# Reshaping a minibinder against an LppX_LprAFG lipoprotein

The target was an LppX_LprAFG lipoprotein from Pseudonocardia, possibly a single domain of it, and the binder was a helical protein of 86 residues. All structures and binding outcomes here were computed, and none was measured.

Target sequence: MRSSRLLTTVAAVALLLPGCSGAPGGPAGELPAATDLLSRSAAAMARLTSVGMDVLVDPGLTNVPVRGATGSLTASGDAVGSATVTEGDAPVELEFVVVGGSIYLKGPTGGFSPPIPVSLAAAFYDPTAALDPRRGLARLLATATPGGAPAREIADGIDSYRVPAAFGPDTVATLAPGVRGTVNGVLWIDVATSRLVKAELQVPGGPGGATGPVTVRLRDFDAPVTVTAPV

Starting binder: SIEEVFDAILEHFTDDQQDVFVMVVRRYLKENSDDPEVQALVARSEEVDARYRGRAEATELLVAAIEKNEELADILREILRALEAR

A model of the two together, with the target as the first chain:
């Protein structure tokens, strides 16, 4: 008789005491919307002062003049690094320095060239565009169309949101002048910083050519970079 | 003439640097001209240079293409002025 009613009362009190607190937060356990991830990343990339970048182009993409590149870029438009480009049927390794509105190029033999205006050399690969908030990676992220649900995974050792996306021809052509048409791809955005750490773009080949990947990896965010003219 | 400008620019470049500069100029024309005649001249220039090592003929074709692109011709005149001012 007496014991069953006391147990009911204790249970009701226990539920009232600890149930408060909803730690507030956004929707718990769900990933942010792709549009929010892209917008946050666009803002983060627009604030960069420098970045290290590695580009790898699928060998089957003969419509793209660059096969690969590595270097350091600044928001002021300075750059230093190396690239492999094609001339006719053969790869050519170039070193480049971009400073003071000029590009200096060094082939496999010989020294760095006299200064060449960046506007002339941009047809290969324009390293000054990447951190420009109006035409570079920030714009690419801000204008991307989500292509599917985000996921969370490790990319190159970095806890990242994996975001499928599509990129319009105007944005892609500004960053990669040889590329035409809409490009589908995947972006990896650092969970902690919203910085873009990796992109894999499926780039159309020329007439009769297959679509192939272009991979961009980003590193050394805001690391000090000093660029001086080599001649 | 634009041929004289182009040749004068190349005199400031070693042979290896000329290879790089010519490649840059061809690429500029590929990306910045809608004229089918320019594109045909550039493609032939590249083919002659790559397959036959005919640099003189490749340069003549490239100059003909440059003559049809006033923006590039102006850039080249600015390059020559900068090189001569040093």
């Amino acid at each position: 008789m007496r014991s069953s009613r006391l147990l009911t009362t204790v249970a009701a009190v226990a539920l009232l005491l600890p149930g408060c607190s909803g730690a507030p937060g956004g929707p718990a356990g769900e990933l942010p919307a792709a549009t929010d991830l892209l917008s946050r990343s666009a803002a983060a990339m627009a604030r960069l002062t420098s970045v290290g970048m590695d580009v790898l182009v699928d060998p089957g993409l003969t419509n793209v003049p660059v096969r690969g590149a590595t270097g350091s870029l600044t928001a002021s438009g300075d750059a230093v690094g190396s690239a492999t480009v094609t001339e006719g049927d053969a790869p050519v390794e170039l070193e480049f320095v971009v400073v003071g509105g000029s590009i200096y190029l060094k082939g496999p033999t010989g020294g760095f060239s006299p200064p060449i205006p960046v506007s002339l050399a941009a047809a290969f690969y324009d390293p000054t565009a990447a951190l420009d908030p109006r035409r570079g990676l920030a714009r690419l992220l801000a204008t991307a169309t989500p292509g599917g649900a985000p996921a969370r995974e490790i990319a190159d050792g970095i806890d990242s949101y994996r975001v499928p996306a599509a990129f319009g021809p105007d944005t892609v052509a500004t960053l990669a002048p040889g590329v035409r048409g809409t490009v589908n791809g995947v972006l990896w955005i650092d969970v902690a910083t919203s910085r873009l750490v990796k992109a894999e773009l499926q780039v159309p080949g020329g007439p009769g050519g297959a679509t192939g990947p272009v991979t961009v990896r980003l590193r050394d965010f805001d690391a000090p970079v000093t660029v001086t003219a080599p001649v | 003439s634009i041929e004289e400008v182009f040749d004068a620019i190349l005199e400031h470049f070693t042979d290896d640097q000329q290879d790089v500069f010519v490649m840059v100029v061809r690429r500029y024309l590929k990306e910045n001209s809608d004229d089918p005649e320019v594109q045909a001249l550039v493609a032939r220039s590249e083919e002659v240079d790559a397959r036959y090592r005919g640099r003189a003929e490749a340069t003549e074709l490239l100059v003909a293409a440059i003559e049809k692109n006033e923006e590039l011709a102006d850039i080249l005149r600015e390059i020559l002025r900068a090189l001569e001012a040093r």

The binder lay against the target mainly through helix 2. Its Asp16 and Gln17 hydrogen-bonded to the target loop spanning Thr109 to Phe112. Its Val20, Phe21, Met23 and Val24 covered a hydrophobic patch that included target Leu94, Leu105, Leu120 and Phe124, while its Arg26 formed a salt bridge with target Glu87. Binder Phe13, Ile79 and Leu83 rested along a proline-rich target loop.

Each round made substitutions in the incumbent, the best binder so far, and was judged against it.

## Round 1: p.Gln17Tyr/p.Val24Leu/p.Glu31Arg

This combination was expected to weaken the complex greatly. Binder Gln17 had hydrogen-bonded to the backbone of target Gly111 and Phe112, Val24 had sat against target Leu120 and Phe124, and Glu31 against target Ala123. The variant could not be placed reliably, so its contacts offered no explanation. The starting design stayed.

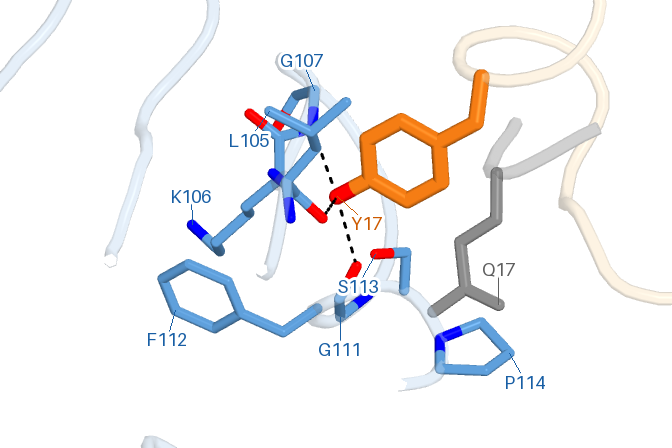
The p.Gln17Tyr site near target Gly111, Phe112 and Ser113, with the old side chain gray, the new one orange and target residues blue. Each close-up shows one of several predicted models, with close polar atoms joined by dashes; the text counts only contacts that most of the models share.

## Round 2: p.Asp16Glu/p.Val20Ile

This pair likely made a tighter binder, by prediction, and became the incumbent. Binder Asp16 had engaged only target Thr109. Glu16, one methylene longer, kept that hydrogen bond, added bonds to the backbone of target Thr109 and Gly110, and touched Gly107. Binder Ile20 met target Leu94 and Leu105, as valine had. The longer reach of glutamate was a plausible cause, though neither substitution was tested alone.

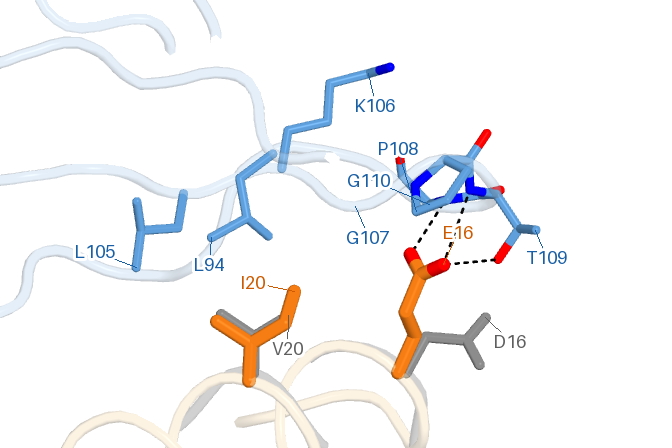
The p.Asp16Glu/p.Val20Ile sites with target Leu94, Leu105, Thr109 and Gly110.

## Round 3: p.His12Tyr/p.Met23Arg

Here the substitutions lowered predicted binding and were dropped. Binder position 12 only grazed target Pro114 with either side chain. Binder Met23 had lain against target Glu87 and Val92, whereas Arg23 hydrogen-bonded to the backbone of target Glu87 and Ala90. These polar bonds may not have repaid the lost nonpolar packing.

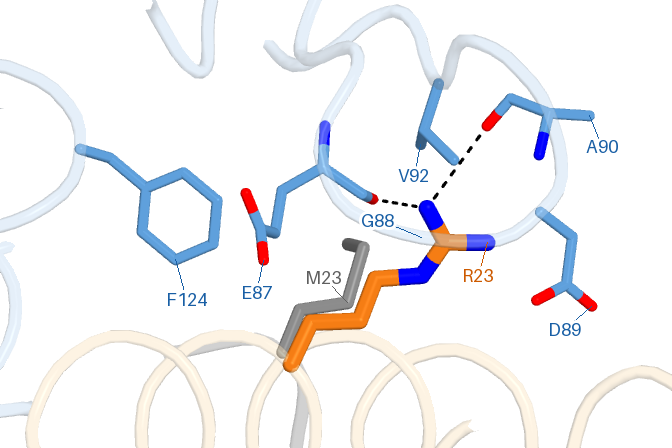
The p.Met23Arg site with target Glu87, Ala90 and Val92.

## Round 4: p.His12Val/p.Ile20Tyr

The variant showed reduced binding in the model and was set aside. Binder Val12 remained peripheral. Binder Tyr20 kept target Leu94 but exchanged Leu105 for Gly107, suggesting that the ring fitted poorly between the leucines. Binder Lys30 also lost a salt bridge to target Glu87, and binder Glu46 and Leu83 each lost a contact.

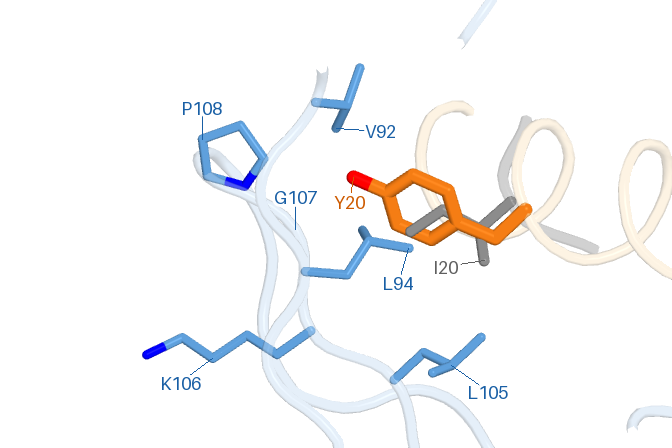
The p.Ile20Tyr site with target Leu94, Leu105 and Gly107.

## Round 5: p.Glu16Lys/p.Gln17Ser/p.Phe21Trp

In silico, affinity declined steeply, and the incumbent stood. Neither Lys16 nor Ser17 of the binder held a stable contact, while Trp21 met target Ile116 and Leu120 as phenylalanine had. Lysine cannot accept hydrogen bonds as a carboxylate does, and serine is much shorter than glutamine. Releasing the target loop from Thr109 to Phe112 probably accounted for much of the decline.

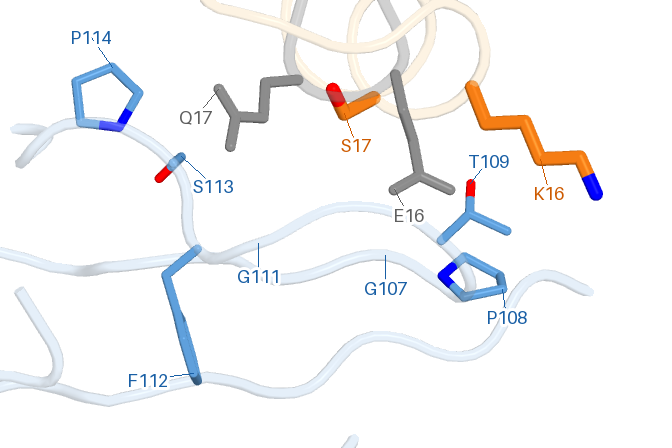
The p.Glu16Lys/p.Gln17Ser sites with target Thr109, Gly111 and Phe112.

## Round 6: p.Phe13Tyr/p.Arg27Trp

For the modelled complex, this was an affinity-reducing change and was not kept. Binder Phe13 had spanned target Ser113, Pro114 and Ile116, but Tyr13 retained only Pro114. Binder Trp27 kept arginine's contacts with target Pro65 and Phe124 while trading Ala123 for Val85. Larger side chains thus brought no broader coverage.

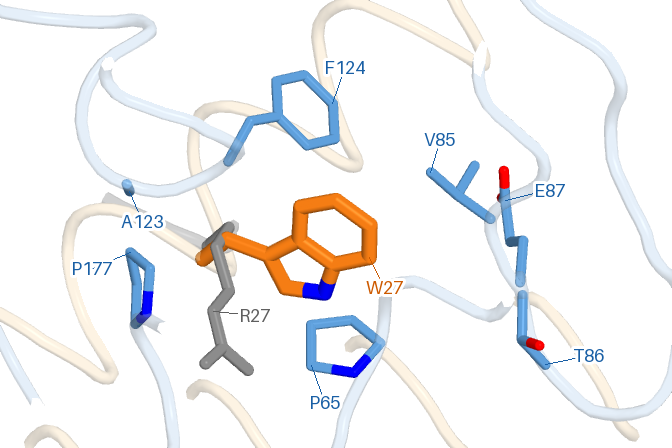
The p.Arg27Trp site with target Pro65, Val85, Ala123 and Phe124.

## Round 7: p.Gln17His/p.Glu46Met/p.Arg86Phe

These substitutions were expected to weaken the complex severely and were discarded. Binder His17 kept the backbone bond to target Gly111 but lost the one to Phe112. Binder Met46 removed a negative charge near target Glu87, along with a bond to Gly88. Binder Phe86 extended its packing from target Pro115 to Pro114 and Val231. The missing hydrogen bonds may have outweighed that gain.

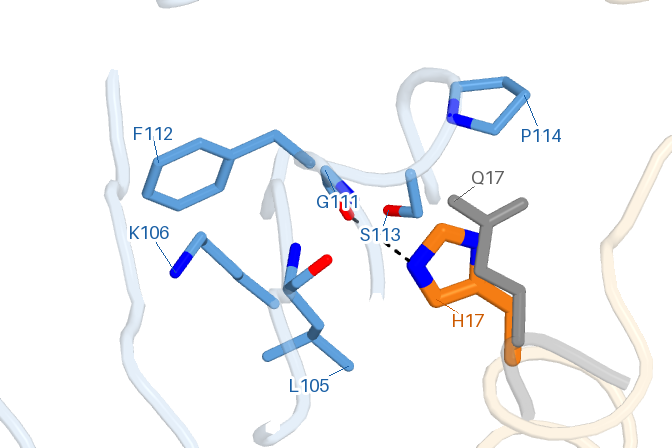
The p.Gln17His site with target Gly111, Phe112 and Ser113.

## Round 8: p.Phe13Tyr/p.Glu16Asn/p.Arg27Thr

This trio likely made a far looser binder in the model, leaving the incumbent in place. Binder Tyr13 again met only target Pro114. The shorter Asn16 held target Thr109 but missed Gly107 and Gly110, and Thr27 reached only target Phe124. Binder Gln17 also lost its bond to target Gly111, so the damage appeared widely spread.

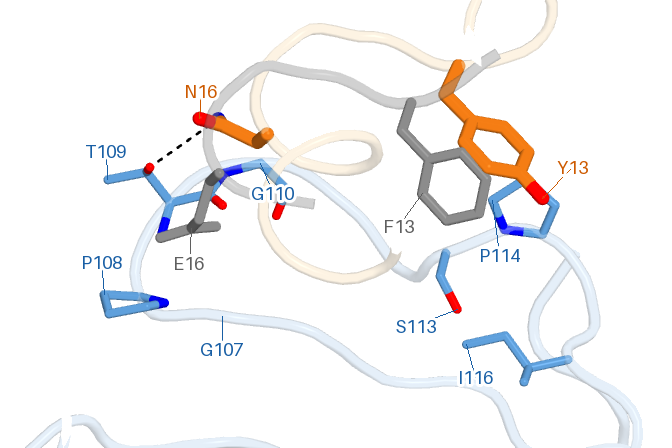
The p.Glu16Asn/p.Phe13Tyr sites with target Thr109, Gly110, Pro114 and Ile116.

## Round 9: p.Phe13Ala/p.Ile20Leu

Here predicted binding fell sharply, and neither substitution was retained. Binder Ala13 merely brushed target Pro114. Binder Leu20, branched differently from isoleucine, kept target Leu105 but left Leu94 for Lys106. Binder Gln17 lost its bond to target Gly111 and Phe21 lost target Leu120, hinting that helix 2 had settled differently.

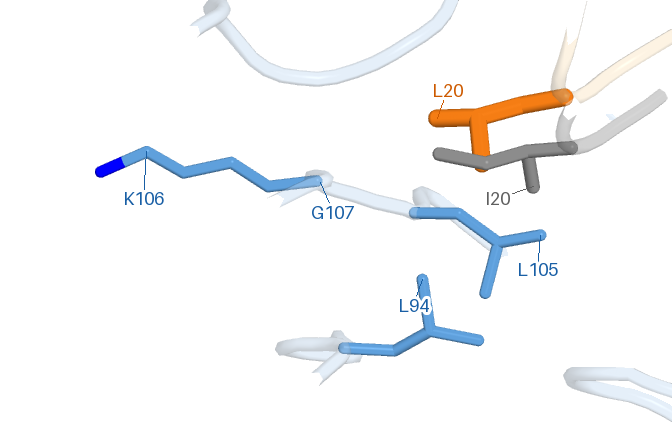
The p.Ile20Leu site with target Leu94, Leu105 and Lys106.

## Round 10: p.Glu46Arg/p.Ala50Gln

The variant showed improved computed binding and became the incumbent. On binder helix 3, Glu46 had bonded to the backbone of target Gly88 but placed a negative charge beside target Glu87. Arg46 gave up that bond and lay against Glu87. Binder Gln50 hydrogen-bonded to the same residue's backbone, where alanine had made no lasting contact. Relieved repulsion and the new bond probably offset the losses, which included salt bridges from binder Lys30 and Glu31.

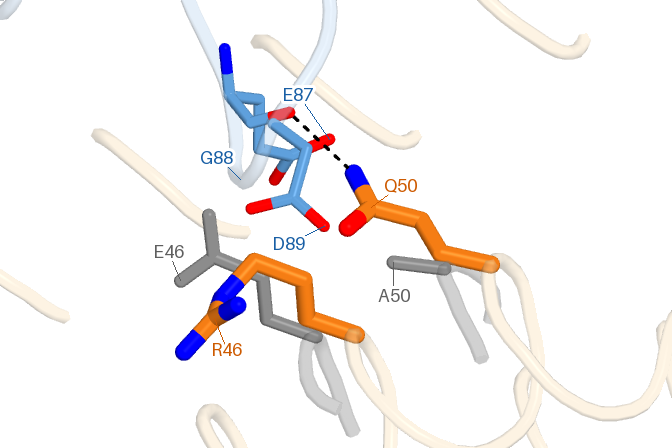
The p.Glu46Arg/p.Ala50Gln sites with target Glu87, Gly88 and Asp89.

## Round 11: p.Val24Tyr/p.Gln50Tyr

In silico, affinity dropped far below that of the incumbent, which was retained. Binder Val24 had nestled against target Leu120, Ala121 and Phe124, and Gln50 had bonded to target Glu87. As in round 1, which also enlarged position 24, no dependable binding arrangement emerged. Crowding there was possible but unproven.

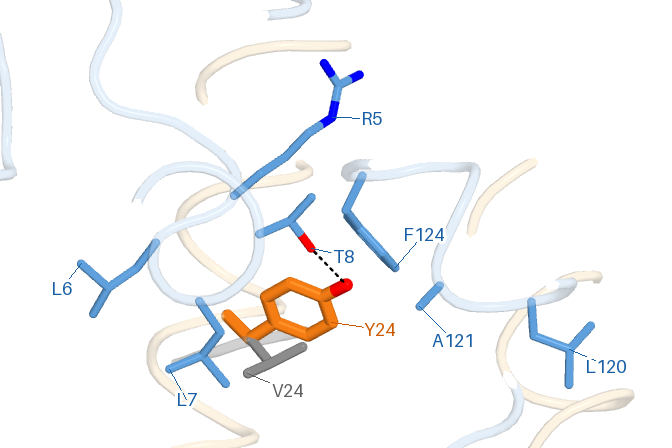
The p.Val24Tyr site with target Leu120, Ala121 and Phe124.

## Round 12: p.Phe13Gln/p.Arg26Trp/p.Gln50Glu

For the predicted complex, this change reduced affinity and was not adopted. Binder Gln13 kept only target Pro114. Binder Trp26 replaced the salt bridge to target Glu87 with simple packing, and Glu50 lost the backbone bond to it. Binder Arg46 also left that residue. Removing a positive charge and adding a negative one probably suited this acidic spot poorly.

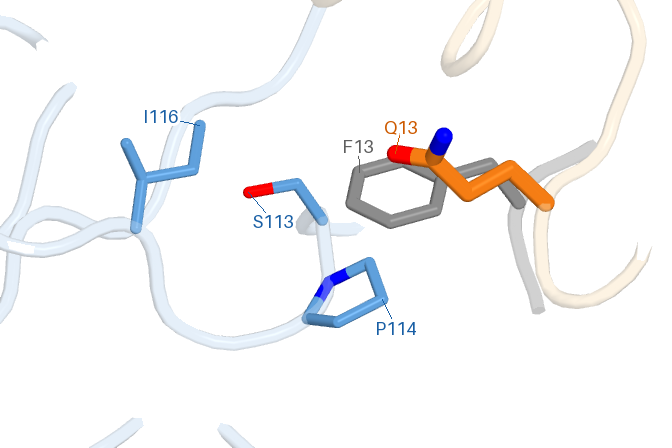
The p.Phe13Gln site with target Ser113, Pro114 and Ile116.

## Round 13: p.Met23Phe/p.Arg86Lys

This pair was expected to weaken the complex substantially and went no further. Binder Phe23 kept methionine's contacts with target Val85, Glu87 and Phe124 and added Thr86. Binder Lys86 let go of target Pro115, and Phe13 lost target Ile116. With other contacts gained elsewhere, these shifts did not readily explain so large a drop.

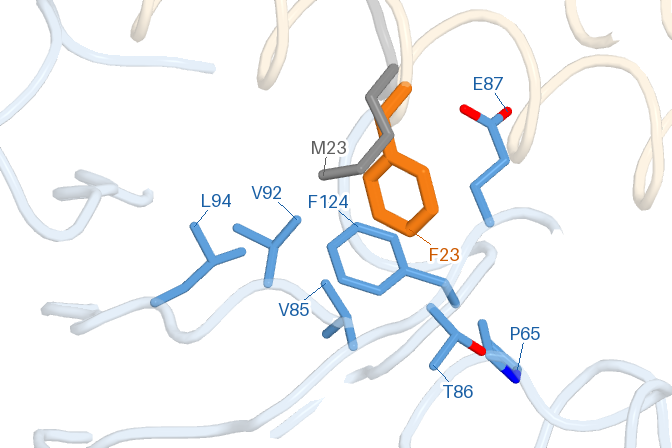
The p.Met23Phe site with target Val85, Thr86, Glu87 and Phe124.

## Round 14: p.Val22Ala/p.Arg27Gln/p.Ile79Met

This set likely made a tighter binder in the model and took over as the incumbent. Binder position 22 had no persistent target contact before or after, and Gln27 preserved arginine's packing on target Pro65, Ala123 and Phe124. On helix 5, the longer, flexible Met79 added target Ile116 to its Pro117 contact. Binder Ile75 gained target Pro117, Leu83 moved from target Pro114 to Pro115, and Glu31 regained a salt bridge to target Arg180. Better seating of helix 5 may have contributed.

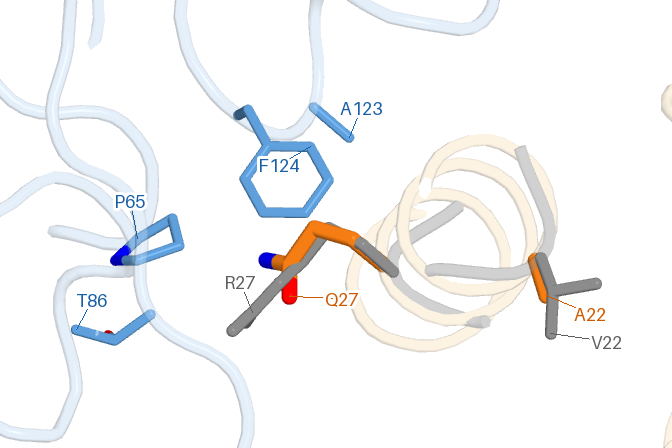
The p.Arg27Gln/p.Val22Ala sites with target Pro65, Ala123 and Phe124.

## Round 15: p.Phe13Met/p.Arg86Glu

Here predicted binding held roughly steady, so the incumbent remained. Binder Met13 touched only target Pro114, and Glu86 lost target Pro115. The wider contacts of Phe13 and the packing of Arg86 therefore seemed dispensable in this setting, a caution against blaming earlier declines on them alone.

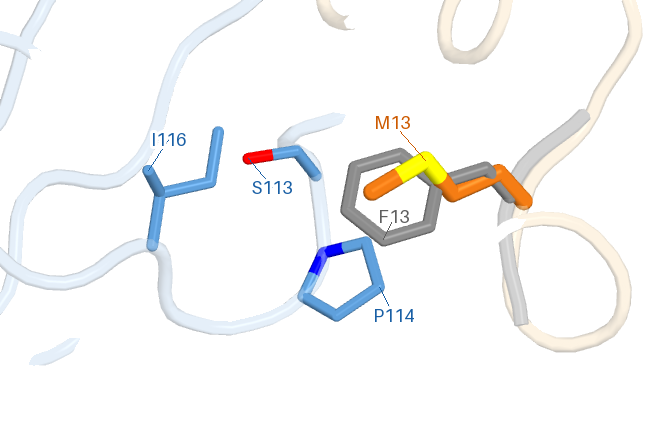
The p.Phe13Met site with target Ser113, Pro114 and Ile116.

## Round 16: p.Phe13Tyr/p.Glu16Asp/p.Met79Ile

The variant showed reduced modelled binding and was passed over. Binder Tyr13 again kept only target Pro114, while the other substitutions restored starting residues. Binder Asp16 lost the backbone bonds to target Thr109 and Gly110, Ile79 lost target Ile116, and the neighboring helix 5 contacts reverted. This was consistent with longer side chains helping at both positions.

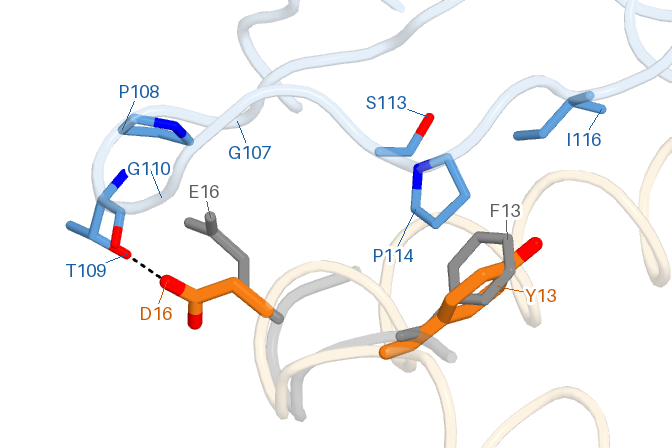
The p.Glu16Asp/p.Phe13Tyr sites with target Thr109, Gly110, Pro114 and Ile116.

## Round 17: p.Phe13Ala/p.Met79Ser

In silico, affinity declined markedly, and the incumbent was kept. Binder Ala13 had no sustained contact, and Ser79 touched target Pro117 but not Ile116. Binder Glu31 lost its salt bridge, although Arg86 gained a backbone bond to target Val231. Shrinking both side chains probably left too little nonpolar surface against the proline-rich loop.

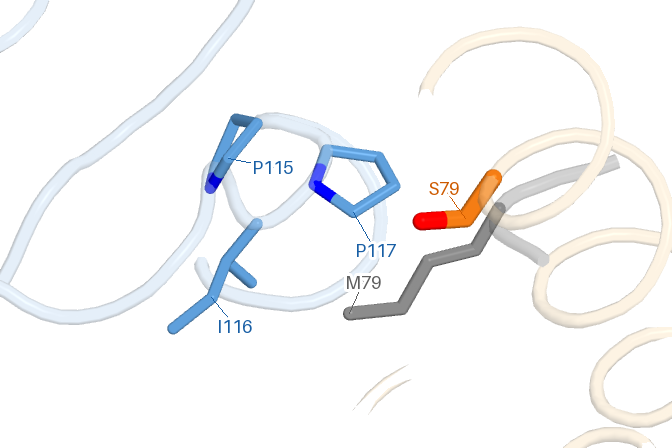
The p.Met79Ser site with target Pro115, Ile116 and Pro117.

## The resulting design

The best design came from round 14 and carried p.Asp16Glu/p.Val20Ile/p.Val22Ala/p.Arg27Gln/p.Glu46Arg/p.Ala50Gln/p.Ile79Met. It was predicted to bind far better than the start, with a confidently modelled interface.

Final binder: SIEEVFDAILEHFTDEQQDIFAMVVRQYLKENSDDPEVQALVARSREVDQRYRGRAEATELLVAAIEKNEELADILREMLRALEAR

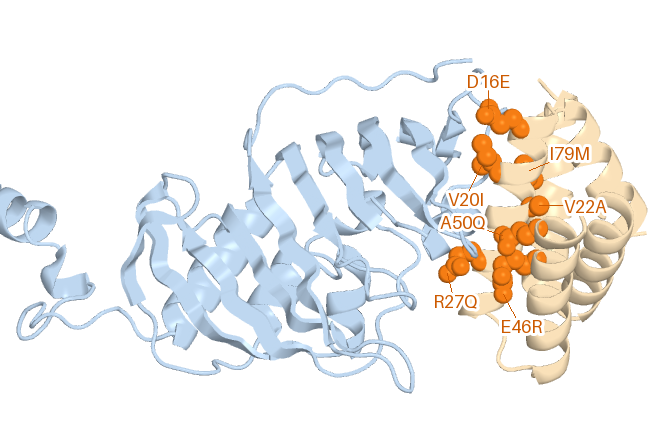
The final complex, with the target pale blue, the binder pale orange and side chains that differ from the start as orange spheres.

## What this target wants

Because substitutions came in groups, preferences at single positions remained inferences. The predictions favored polar side chains long enough to reach the backbone of target Thr109 to Phe112, namely binder Glu16 and Gln17. Over the hydrophobic patch, they favored binder Ile20, Phe21, Met23 and a compact Val24, with Gln27 reaching target Pro65, Ala123 and Phe124.

Around target Glu87, they favored positive charges and hydrogen-bond donors, supplied by binder Arg26, Arg46 and Gln50. Along target Pro114 to Pro117, they favored sizeable nonpolar side chains: methionine at binder position 79, and phenylalanine or perhaps methionine at 13.

The predictions disfavored designs that shortened binder positions 16 or 17, put new aromatic rings at 20, 23 or 24, placed acids beside target Glu87, or left very small residues at 13 or 79.